# Fitting a minibinder to a helical face of a DUF5615 protein

How does a small protein grip a surface that is partly oily and partly charged? This site set tryptophan, isoleucine, leucine and tyrosine among glutamate, arginine and exposed backbone. A binder had to cover the nonpolar parts without stranding polar groups that would otherwise be satisfied by water.

The target was a DUF5615 domain-containing protein from a Candidatus Dormibacteraeota bacterium, possibly one domain of a longer chain.

Target sequence: MRVLIDEQLSPELARQLQRRGHDVLSVAEAGLRGRDDAAVLTWAAIQQRAVATNNIRDFRPLHAEYLSSGLTHHGIILIASTKFSLRLDALGKVVTALNQLLSSHPRLAGLLGREIFL

Starting minibinder, 66 residues: QFEEERKEQEKRVDKFVEEAAKKKSKSFLKRGITALEAVLEDDKFFDDAEKEKYQKELEKLLKELQ

Backbone model:
Amino acid sequence: MRVLIDEQLSPELARQLQRRGHDVLSVAEAGLRGRDDAAVLTWAAIQQRAVATNNIRDFRPLHAEYLSSGLTHHGIILIASTKFSLRLDALGKVVTALNQLLSSHPRLAGLLGREIFL
Amino acid sequence: QFEEERKEQEKRVDKFVEEAAKKKSKSFLKRGITALEAVLEDDKFFDDAEKEKYQKELEKLLKELQ
């Protein structure tokens, strides 16, 4: 499975998953800085990447819009800050959880069209 | 299996472009433009002739957005 790490999440999260052998990009690495959430999700859909984000408020409505418009994304991974620390010095739990999720979904379409909570 | 994936990818891209052309709202035009930009960056599925087709579609949607 391929992943794009949303801009609000630390780029270090992408680097740690890359060190573990996963195909993960940050928004910065993809050249998408400053793009709105709809653009990020559309780009990821065509690049066959799930989007990992803590912006649950904005991505859940986008998922609903995709379904109603007949559009398909390649997955949305929702990360609640109430469950996982996203501070740079405390990424260990979220890195471990994402590593486990990606390792259990090796196929490119592992979360195709799905919205899940980490 | 590659040809099946290519056809699914083509179908996905064309859906974004189709919705942009049908609805013509700023948000749908931008989504179609973004999808075409992503296709033009990808070397996996589409050759230069197919990318030239998508480049022309991109130019068309950019004019619609103006």
């Amino acid at each position: 499975m391929r992943v794009l790490i949303d801009e609000q999440l630390s780029p270090e999260l992408a680097r740690q998953l890359q060190r573990r052998g996963h195909d993960v990009l940050s928004v910065a690495e993809a050249g998408l800085r400053g793009r709105d959430d709809a653009a990020v999700l559309t780009w990821a859909a065509i690049q066959q990447r799930a989007v990992a984000t803590n912006n649950i408020r904005d991505f859940r409505p986008l998922h609903a819009e995709y379904l109603s418009s007949g559009l398909t994304h390649h997955g949305i991974i929702l990360i609640a800050s109430t469950k996982f620390s996203l501070r740079l010095d405390a990424l260990g739990k979220v890195v471990t959880a994402l590593n486990q999720l990606l390792s259990s979904h090796p196929r490119l379409a592992g979360l195709l069209g799905r919205e899940i909570f980490l | 299996q590659f040809e099946e994936e290519r056809k699914e990818q083509e179908k996905r891209v064309d859906k974004f472009v189709e919705e942009a052309a049908k609805k013509k709202s700023k948000s749908f035009l931008k989504r179609g433009i973004t999808a075409l930009e992503a296709v033009l960056e990808d070397d996996k599925f589409f050759d230069d002739a197919e990318k030239e087709k998508y480049q022309k579609e991109l130019e068309k949607l950019l004019k619609e957005l103006q």

Every structure here was modelled, and every verdict on binding was a prediction drawn from those models, never a measurement.

At the start, the binder's first helix lay against the target's Ile46 and Leu71, while its second helix reached from the target's Glu65 to Trp43. A script chose the edits, all in the binder, and each mutant was compared with its parent, the best design up to that point.

## K15A, F16A, K23E and K44A

With K15A, F16A, K23E and K44A, interaction with the target was predicted to be disfavoured. The mutant could not be placed reliably. In the parent's first helix, Phe16 had nestled among the target's Thr42, Ala45, Ile46, Tyr66 and Leu71, and Lys15 had touched its Gly70. Removing the ring was the likeliest cause, since the other two lysines made little or no contact, but no edit was isolated.

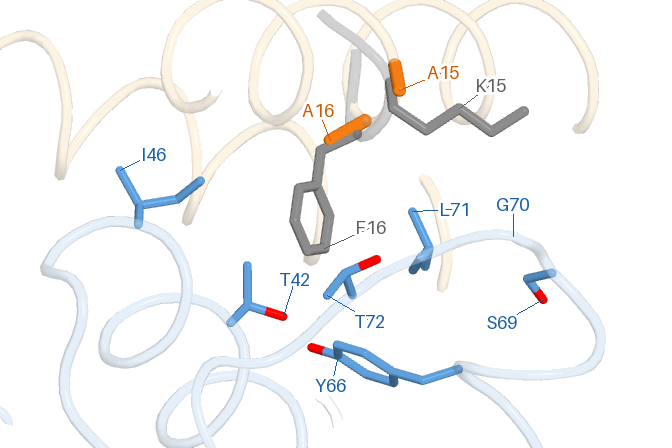
F16A and K15A laid onto the parent's pose near target Ile46, Tyr66, Gly70 and Leu71, with old side chains gray, new ones orange and target residues blue. Only one of the repeated predictions is pictured each time, with dashes for its possible hydrogen bonds; some don't hold up in repeat predictions, and the text doesn't count them.

## Q9I, F16L, A38P and D42N

Checked computationally, Q9I, F16L, A38P and D42N looked like a large downgrade. No trustworthy arrangement emerged. The binder's Gln9 had hydrogen-bonded to the backbone of target Ile46, which an isoleucine side chain cannot do. The backbone of its Ala38 had bonded to target Gln47, and proline could disturb that helix. Leucine also offered less surface than Phe16, so blame could not be assigned.

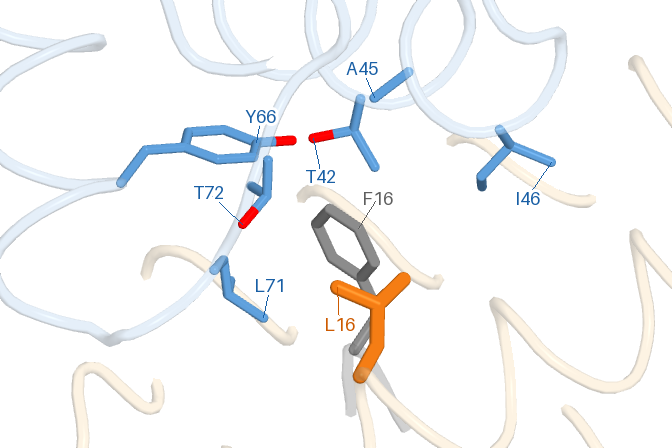
F16L among target Thr42, Ile46, Tyr66 and Leu71.

## V13A and E19M

With V13A and E19M in place, predicted binding was about the same as the parent's. In the first helix, Ala13 only grazed target Ile46, where valine had sat snugly, while Met19 kept target Leu71 and added Ser69. A small loss may have cancelled a small gain, and the parent stayed.

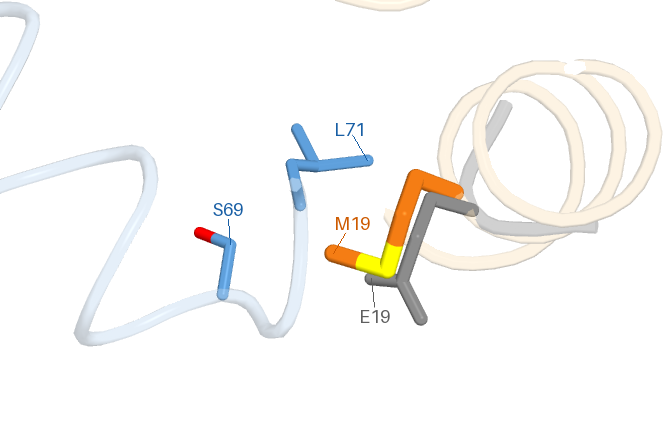
E19M beside target Ser69 and Leu71.

## R12Y, F28Y, A38V and K44P

The predicted effect of R12Y, F28Y, A38V and K44P was detrimental. The model settled on no dependable complex. The binder's Arg12 had touched target Ile46, its Phe28 had met Ser69, and its Ala38 had fitted against Trp43 and Ile46. Branched valine may have crowded that last spot, though any of these edits could have contributed.

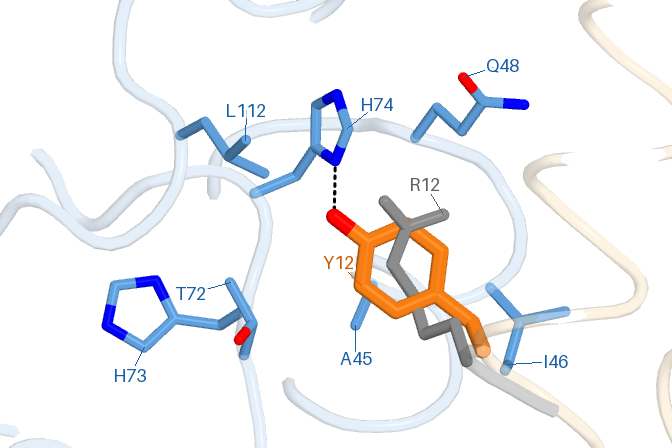
R12Y near target Ala45, Ile46, Thr72 and His74.

## V13S

The modelled outcome of V13S was a large loss. The binder's Val13 had rested against target Ile46, and with serine the placement became uncertain. Alanine had been tolerated here, albeit alongside E19M, so size alone seemed a poor explanation. More probably, a hydroxyl was costly against a hydrocarbon that offered no hydrogen-bond partner.

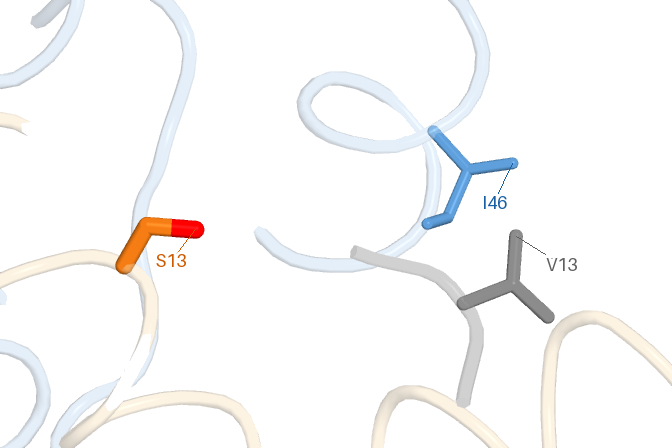
V13S laid onto the parent's pose beside target Ile46.

## R31L

Predicted binding after R31L was far better than the parent's. In the second helix, Arg31 had formed a salt bridge with target Glu65, whereas leucine settled against target Ala38. The binder's Gln9 also gained a hydrogen bond to the backbone of target Ala45, and its Arg12 moved from target Ile46 to Thr72. A compact nonpolar contact was apparently worth more here than the ion pair. This mutant became the parent.

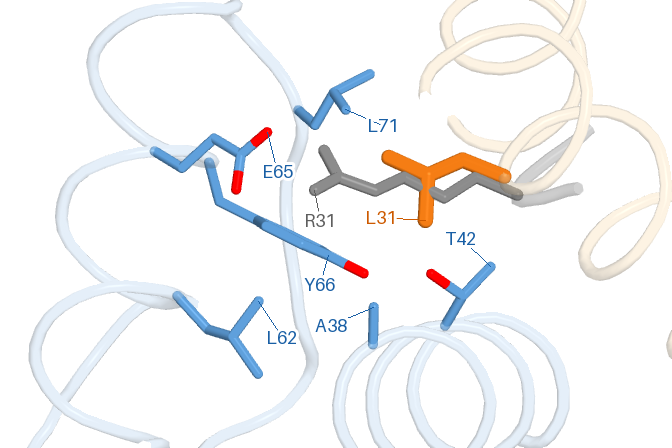
R31L near target Ala38, Thr42, Leu62 and Glu65.

## Q9L, R12D, K15Q and Y54F

With Q9L, R12D, K15Q and Y54F, the modelled interaction was disfavoured. The binder's Leu9 still touched target Ile46 but made none of glutamine's backbone hydrogen bonds. Short Asp12 gave up arginine's contacts with target Thr72 and Leu112, and Gln15 only brushed target Gly70 and Leu71. Position 54, in the third helix, stayed clear of the interface. The first helix's thinner contacts probably mattered most.

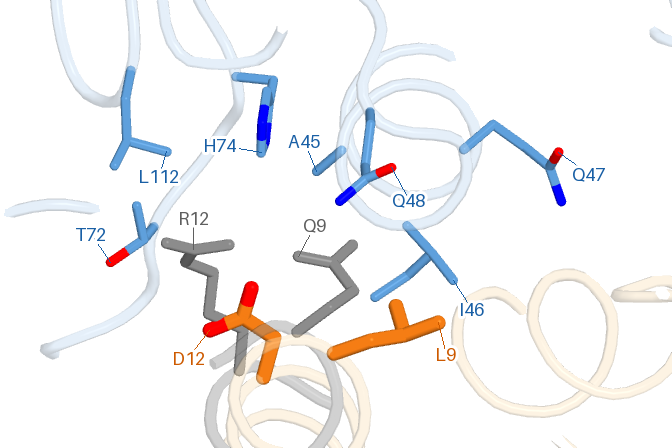
Q9L and R12D near target Ile46, Gln48, Thr72 and Leu112.

## F16V and E41F

In the model, F16V and E41F looked like a severe downgrade. The binder's Val16 only skimmed target Thr42 and Leu71, losing Ile46 and Tyr66. In the second helix, Phe41 traded glutamate's hydrogen bond to target Trp43 for contacts with that ring, Leu25 and Ala30. New nonpolar contact at the edge seemingly could not repay an emptied centre and a lost bond.

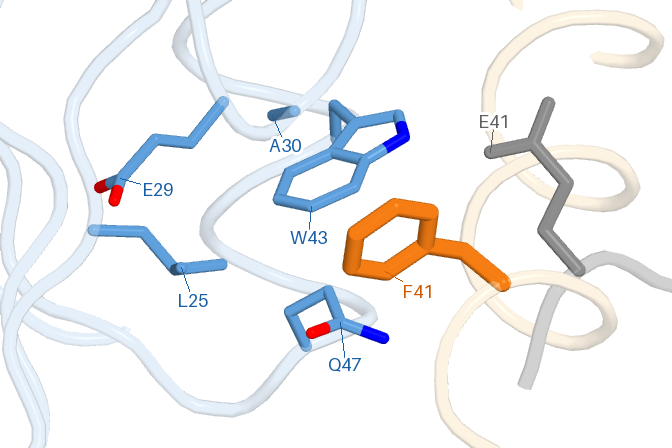
E41F near target Leu25, Ala30 and Trp43.

## V13I and A38P

With V13I and A38P in place, predicted binding was much weaker than the parent's. The whole binder shifted. Its Pro38 met target Leu32 and Arg35, abandoning Trp43, Ile46 and Gln47, and its Ile13 scarcely reached target Ile46. Its Arg12 also ended up near the like charge of target Arg2. Proline, which lacks a backbone NH, was a plausible but unproven cause.

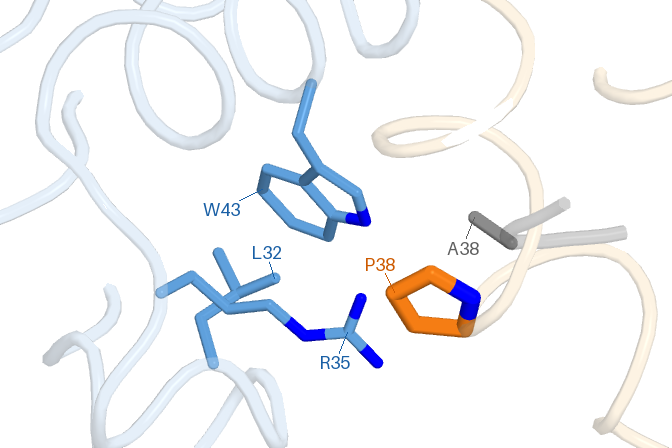
A38P near target Leu32, Arg35 and Trp43, with the old binder laid onto the new pose.

## K23D

The computed effect of K23D on binding was detrimental. Lys23, in the first helix, had only grazed target Ser69, and aspartate made no lasting contact. Farther off, the binder's Glu41 lost its hydrogen bond to target Trp43. The local contacts did not explain the result.

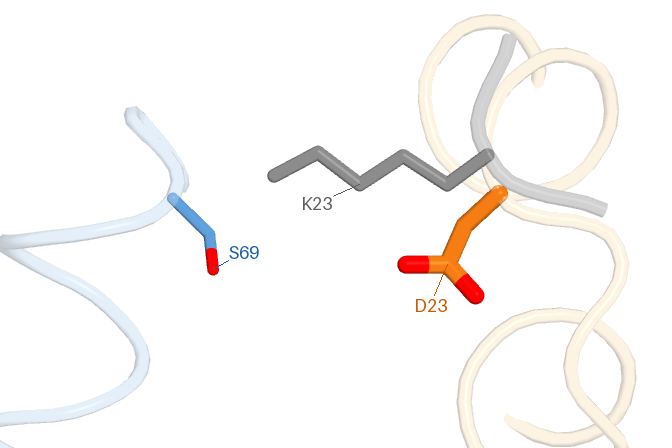
K23D near target Ser69.

## E5Q, Q9E, R12Y and V13I

The predicted outcome of E5Q, Q9E, R12Y and V13I was a heavy loss. No reliable placement was found. Glutamate could not replace the binder's Gln9 as a hydrogen-bond donor to the backbone of target Ala45 and Ile46, and it would bring a charge near their carbonyls. Tyr12 and Ile13 reshaped the same helical face, however, so the cause stayed open.

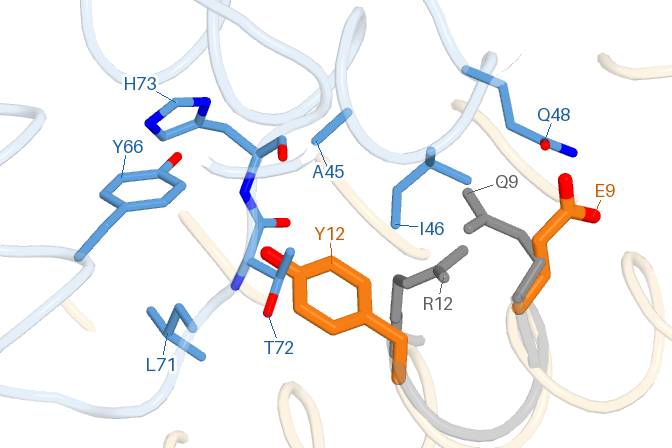
Q9E and R12Y laid onto the parent's pose near target Ala45, Ile46, Gln48 and Thr72.

## A35S and F45L

Modelled binding after A35S and F45L was far worse than the parent's. Ser35, in the second helix, kept alanine's contact with target Ile46 but put a hydroxyl beside it, as Ser13 had. In the following loop, Phe45 had brushed target Arg2, Gln48 and Leu108, while leucine retained only a trace of Gln48. The binder's Arg12 also lost target Thr72 and Leu112. Either edit might have been responsible.

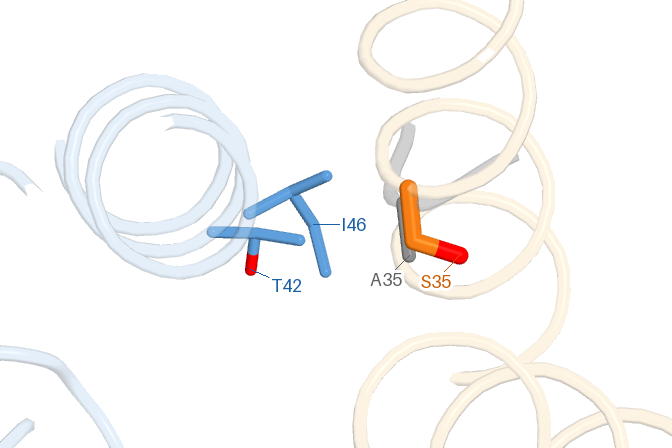
A35S beside target Thr42 and Ile46.

## Q9L and R12D

With Q9L and R12D alone, interaction was predicted to be disfavoured. The binder's Leu9 touched target Ile46 and Gln48 without hydrogen bonding, and its Asp12 hardly reached target Thr72 and His74. This pair therefore sufficed for a loss without K15Q or Y54F, although their individual shares remained unknown.

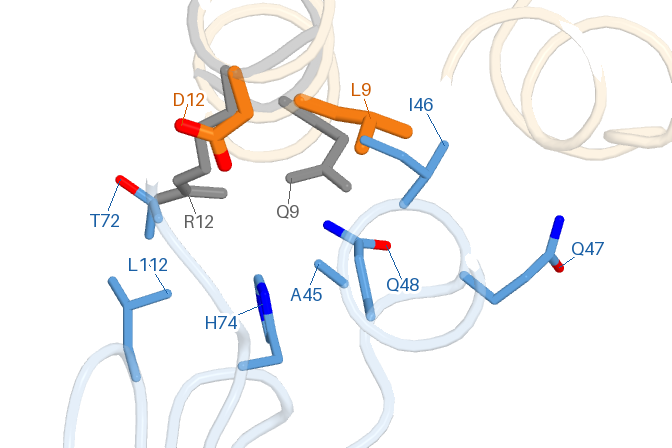
Q9L and R12D near target Ile46, Gln48, Thr72 and His74.

## F16W and D42H

Checked computationally, F16W and D42H looked like a steep downgrade. The complex could not be modelled with confidence. The binder's Asp42, in a loop, had only glanced off target Gln47, so suspicion fell on tryptophan, perhaps too bulky for the space among target Thr42, Ile46, Tyr66 and Leu71.

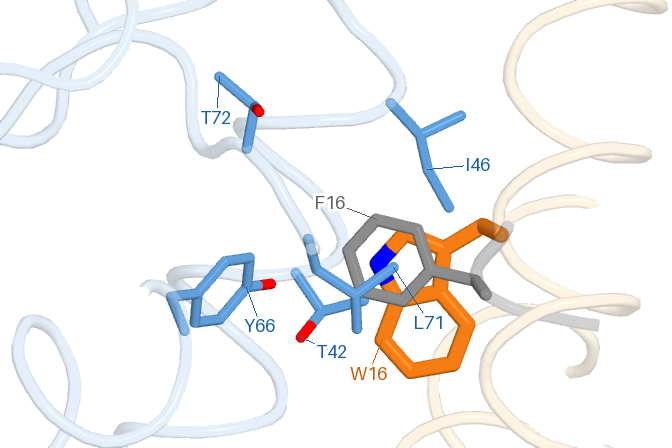
F16W among target Thr42, Ile46, Tyr66 and Leu71.

## R12W, K15G, F16W and F28Y

With R12W, K15G, F16W and F28Y in place, predicted binding was much weaker than the parent's. Again the placement was uncertain. The binder's first helix now carried bulky indoles where it had met target Thr72 and the Tyr66 patch, plus a glycine, which tends to loosen helices. Crowding and lost rigidity were both plausible, and Tyr28, by target Ser69, could not be judged separately.

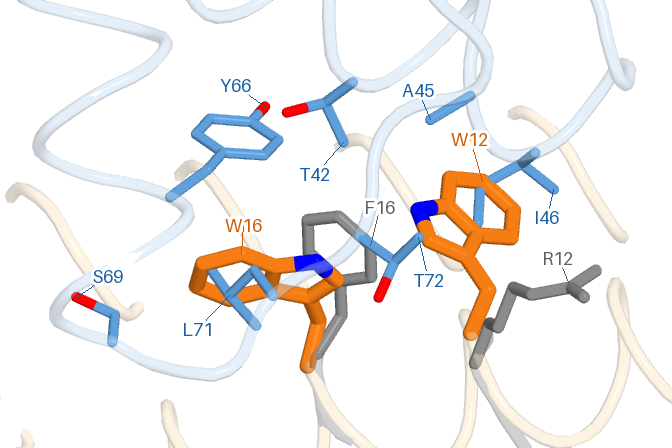
F16W and R12W laid onto the parent's pose near target Ile46, Tyr66, Leu71 and Thr72.

## E19D, A35R, E37K and D42G

The predicted effect of E19D, A35R, E37K and D42G was strongly detrimental. No credible arrangement resulted. In the second helix, Glu37 had formed a salt bridge with target Arg35, which lysine would be expected to repel. Arginine also replaced the binder's small Ala35 against target Ile46, and Asp19 shortened the reach toward target Leu71. These likely costs could not be separated.

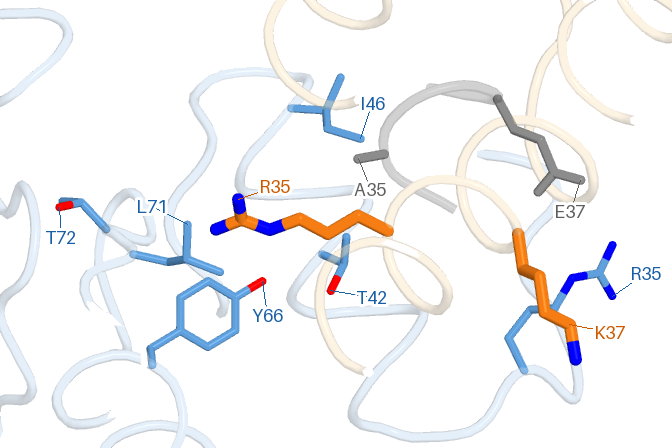
A35R and E37K near target Arg35, Thr42 and Ile46.

## E5T and E19L

The predicted outcome of E5T and E19L was an improvement. The binder's Leu19 kept target Leu71 and added Ser69, while Thr5, like the glutamate before it, made no lasting contact. The binder's Phe45 settled against target Arg2 and Gln48, although its Gln9 lost the backbone hydrogen bonds, which were evidently dispensable here. Removing a charge beside target Leu71 may have helped, though Met19 had brought no net gain alongside V13A. Both edits were carried forward.

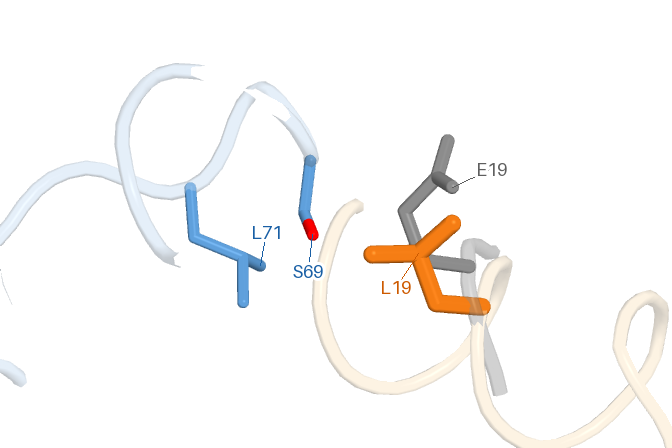
E19L beside target Ser69 and Leu71.

## F45V and F46V

Computed binding after F45V and F46V was far worse than the parent's. In the binder's loop, Phe45 had covered target Arg2, Gln48 and Leu108, and Phe46 had leaned on target Ile46. Neither valine held any contact, presumably for lack of reach. The binder's Gln9 regained a hydrogen bond to the backbone of target Ile46, but that did not compensate.

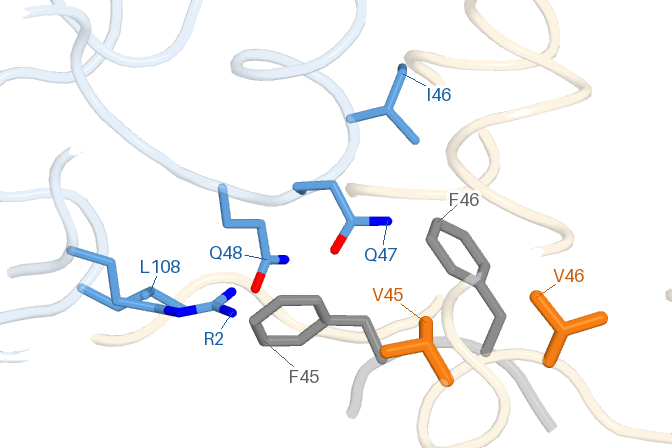
F45V and F46V near target Arg2, Ile46, Gln48 and Leu108.

## K7A, L19Q, K23R and S27R

With K7A, L19Q, K23R and S27R, the predicted interaction was favoured. The binder's Gln19 kept target Leu71 and hydrogen-bonded to the backbone of Ser69. In the second helix, Arg27 formed a salt bridge with target Glu65, which serine had not reached, and Phe28 gained target Glu65 and Leu71. Arg23 only skimmed target Ser68 and Ser69, and Ala7 stayed clear. The new polar bonds plausibly explained the gain, though neither was tested alone. All four edits were kept.

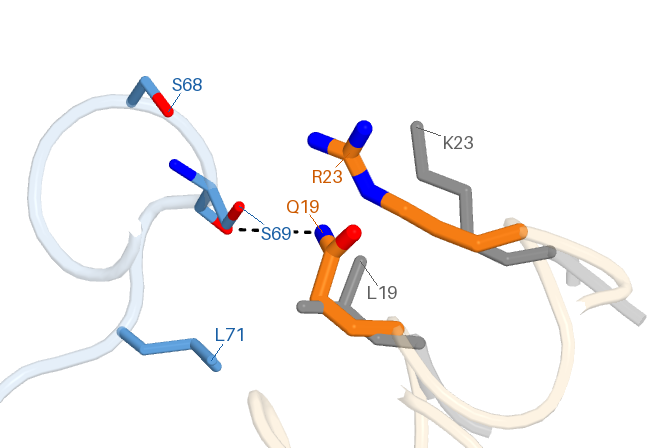
L19Q and K23R near target Ser68, Ser69 and Leu71.

## The resulting design

That mutant was the best overall, with a confidently modelled interface and far better predicted binding than the start. It carried E5T, K7A, E19Q, K23R, S27R and R31L.

Final sequence: QFEETRAEQEKRVDKFVEQAAKRKSKRFLKLGITALEAVLEDDKFFDDAEKEKYQKELEKLLKELQ

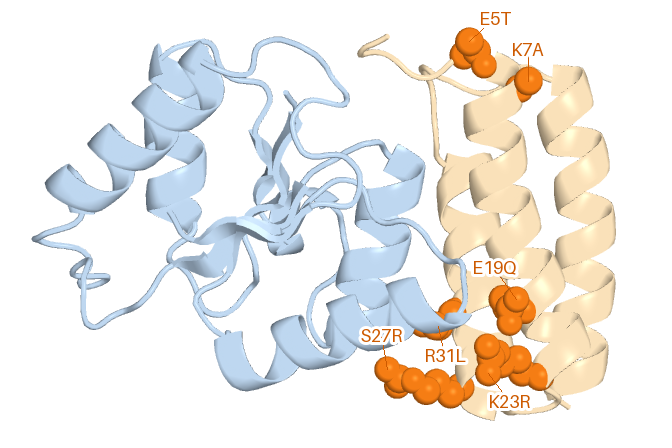
The whole final complex, with the target pale blue, the binder pale orange and side chains that differ from the start as orange spheres.

## What this target wanted

The predictions favoured a closely fitted nonpolar centre. Target Ile46 was enclosed by the binder's Val13, Phe16, Ala35, Ala38, Val39 and Phe46. Phenylalanine suited position 16, where every smaller or larger replacement accompanied a loss, though always with other edits. Positions 35 and 38 appeared to need small nonpolar side chains, and the loop at 45 and 46 the reach of aromatic rings. The clearest single gain came from leucine at 31, against target Ala38.

Around that centre, the predictions favoured long polar side chains with nearby partners: the binder's Gln19 with the backbone of target Ser69, Arg27 with target Glu65, and Glu41 with target Trp43. Gln9 and Arg12 were best retained as a pair.

The models argued most directly against serine at 13 and aspartate at 23. From combined edits, they also cautioned against polar groups at 35, proline at 38, bulky aromatics at 12, and a positive charge facing target Arg35.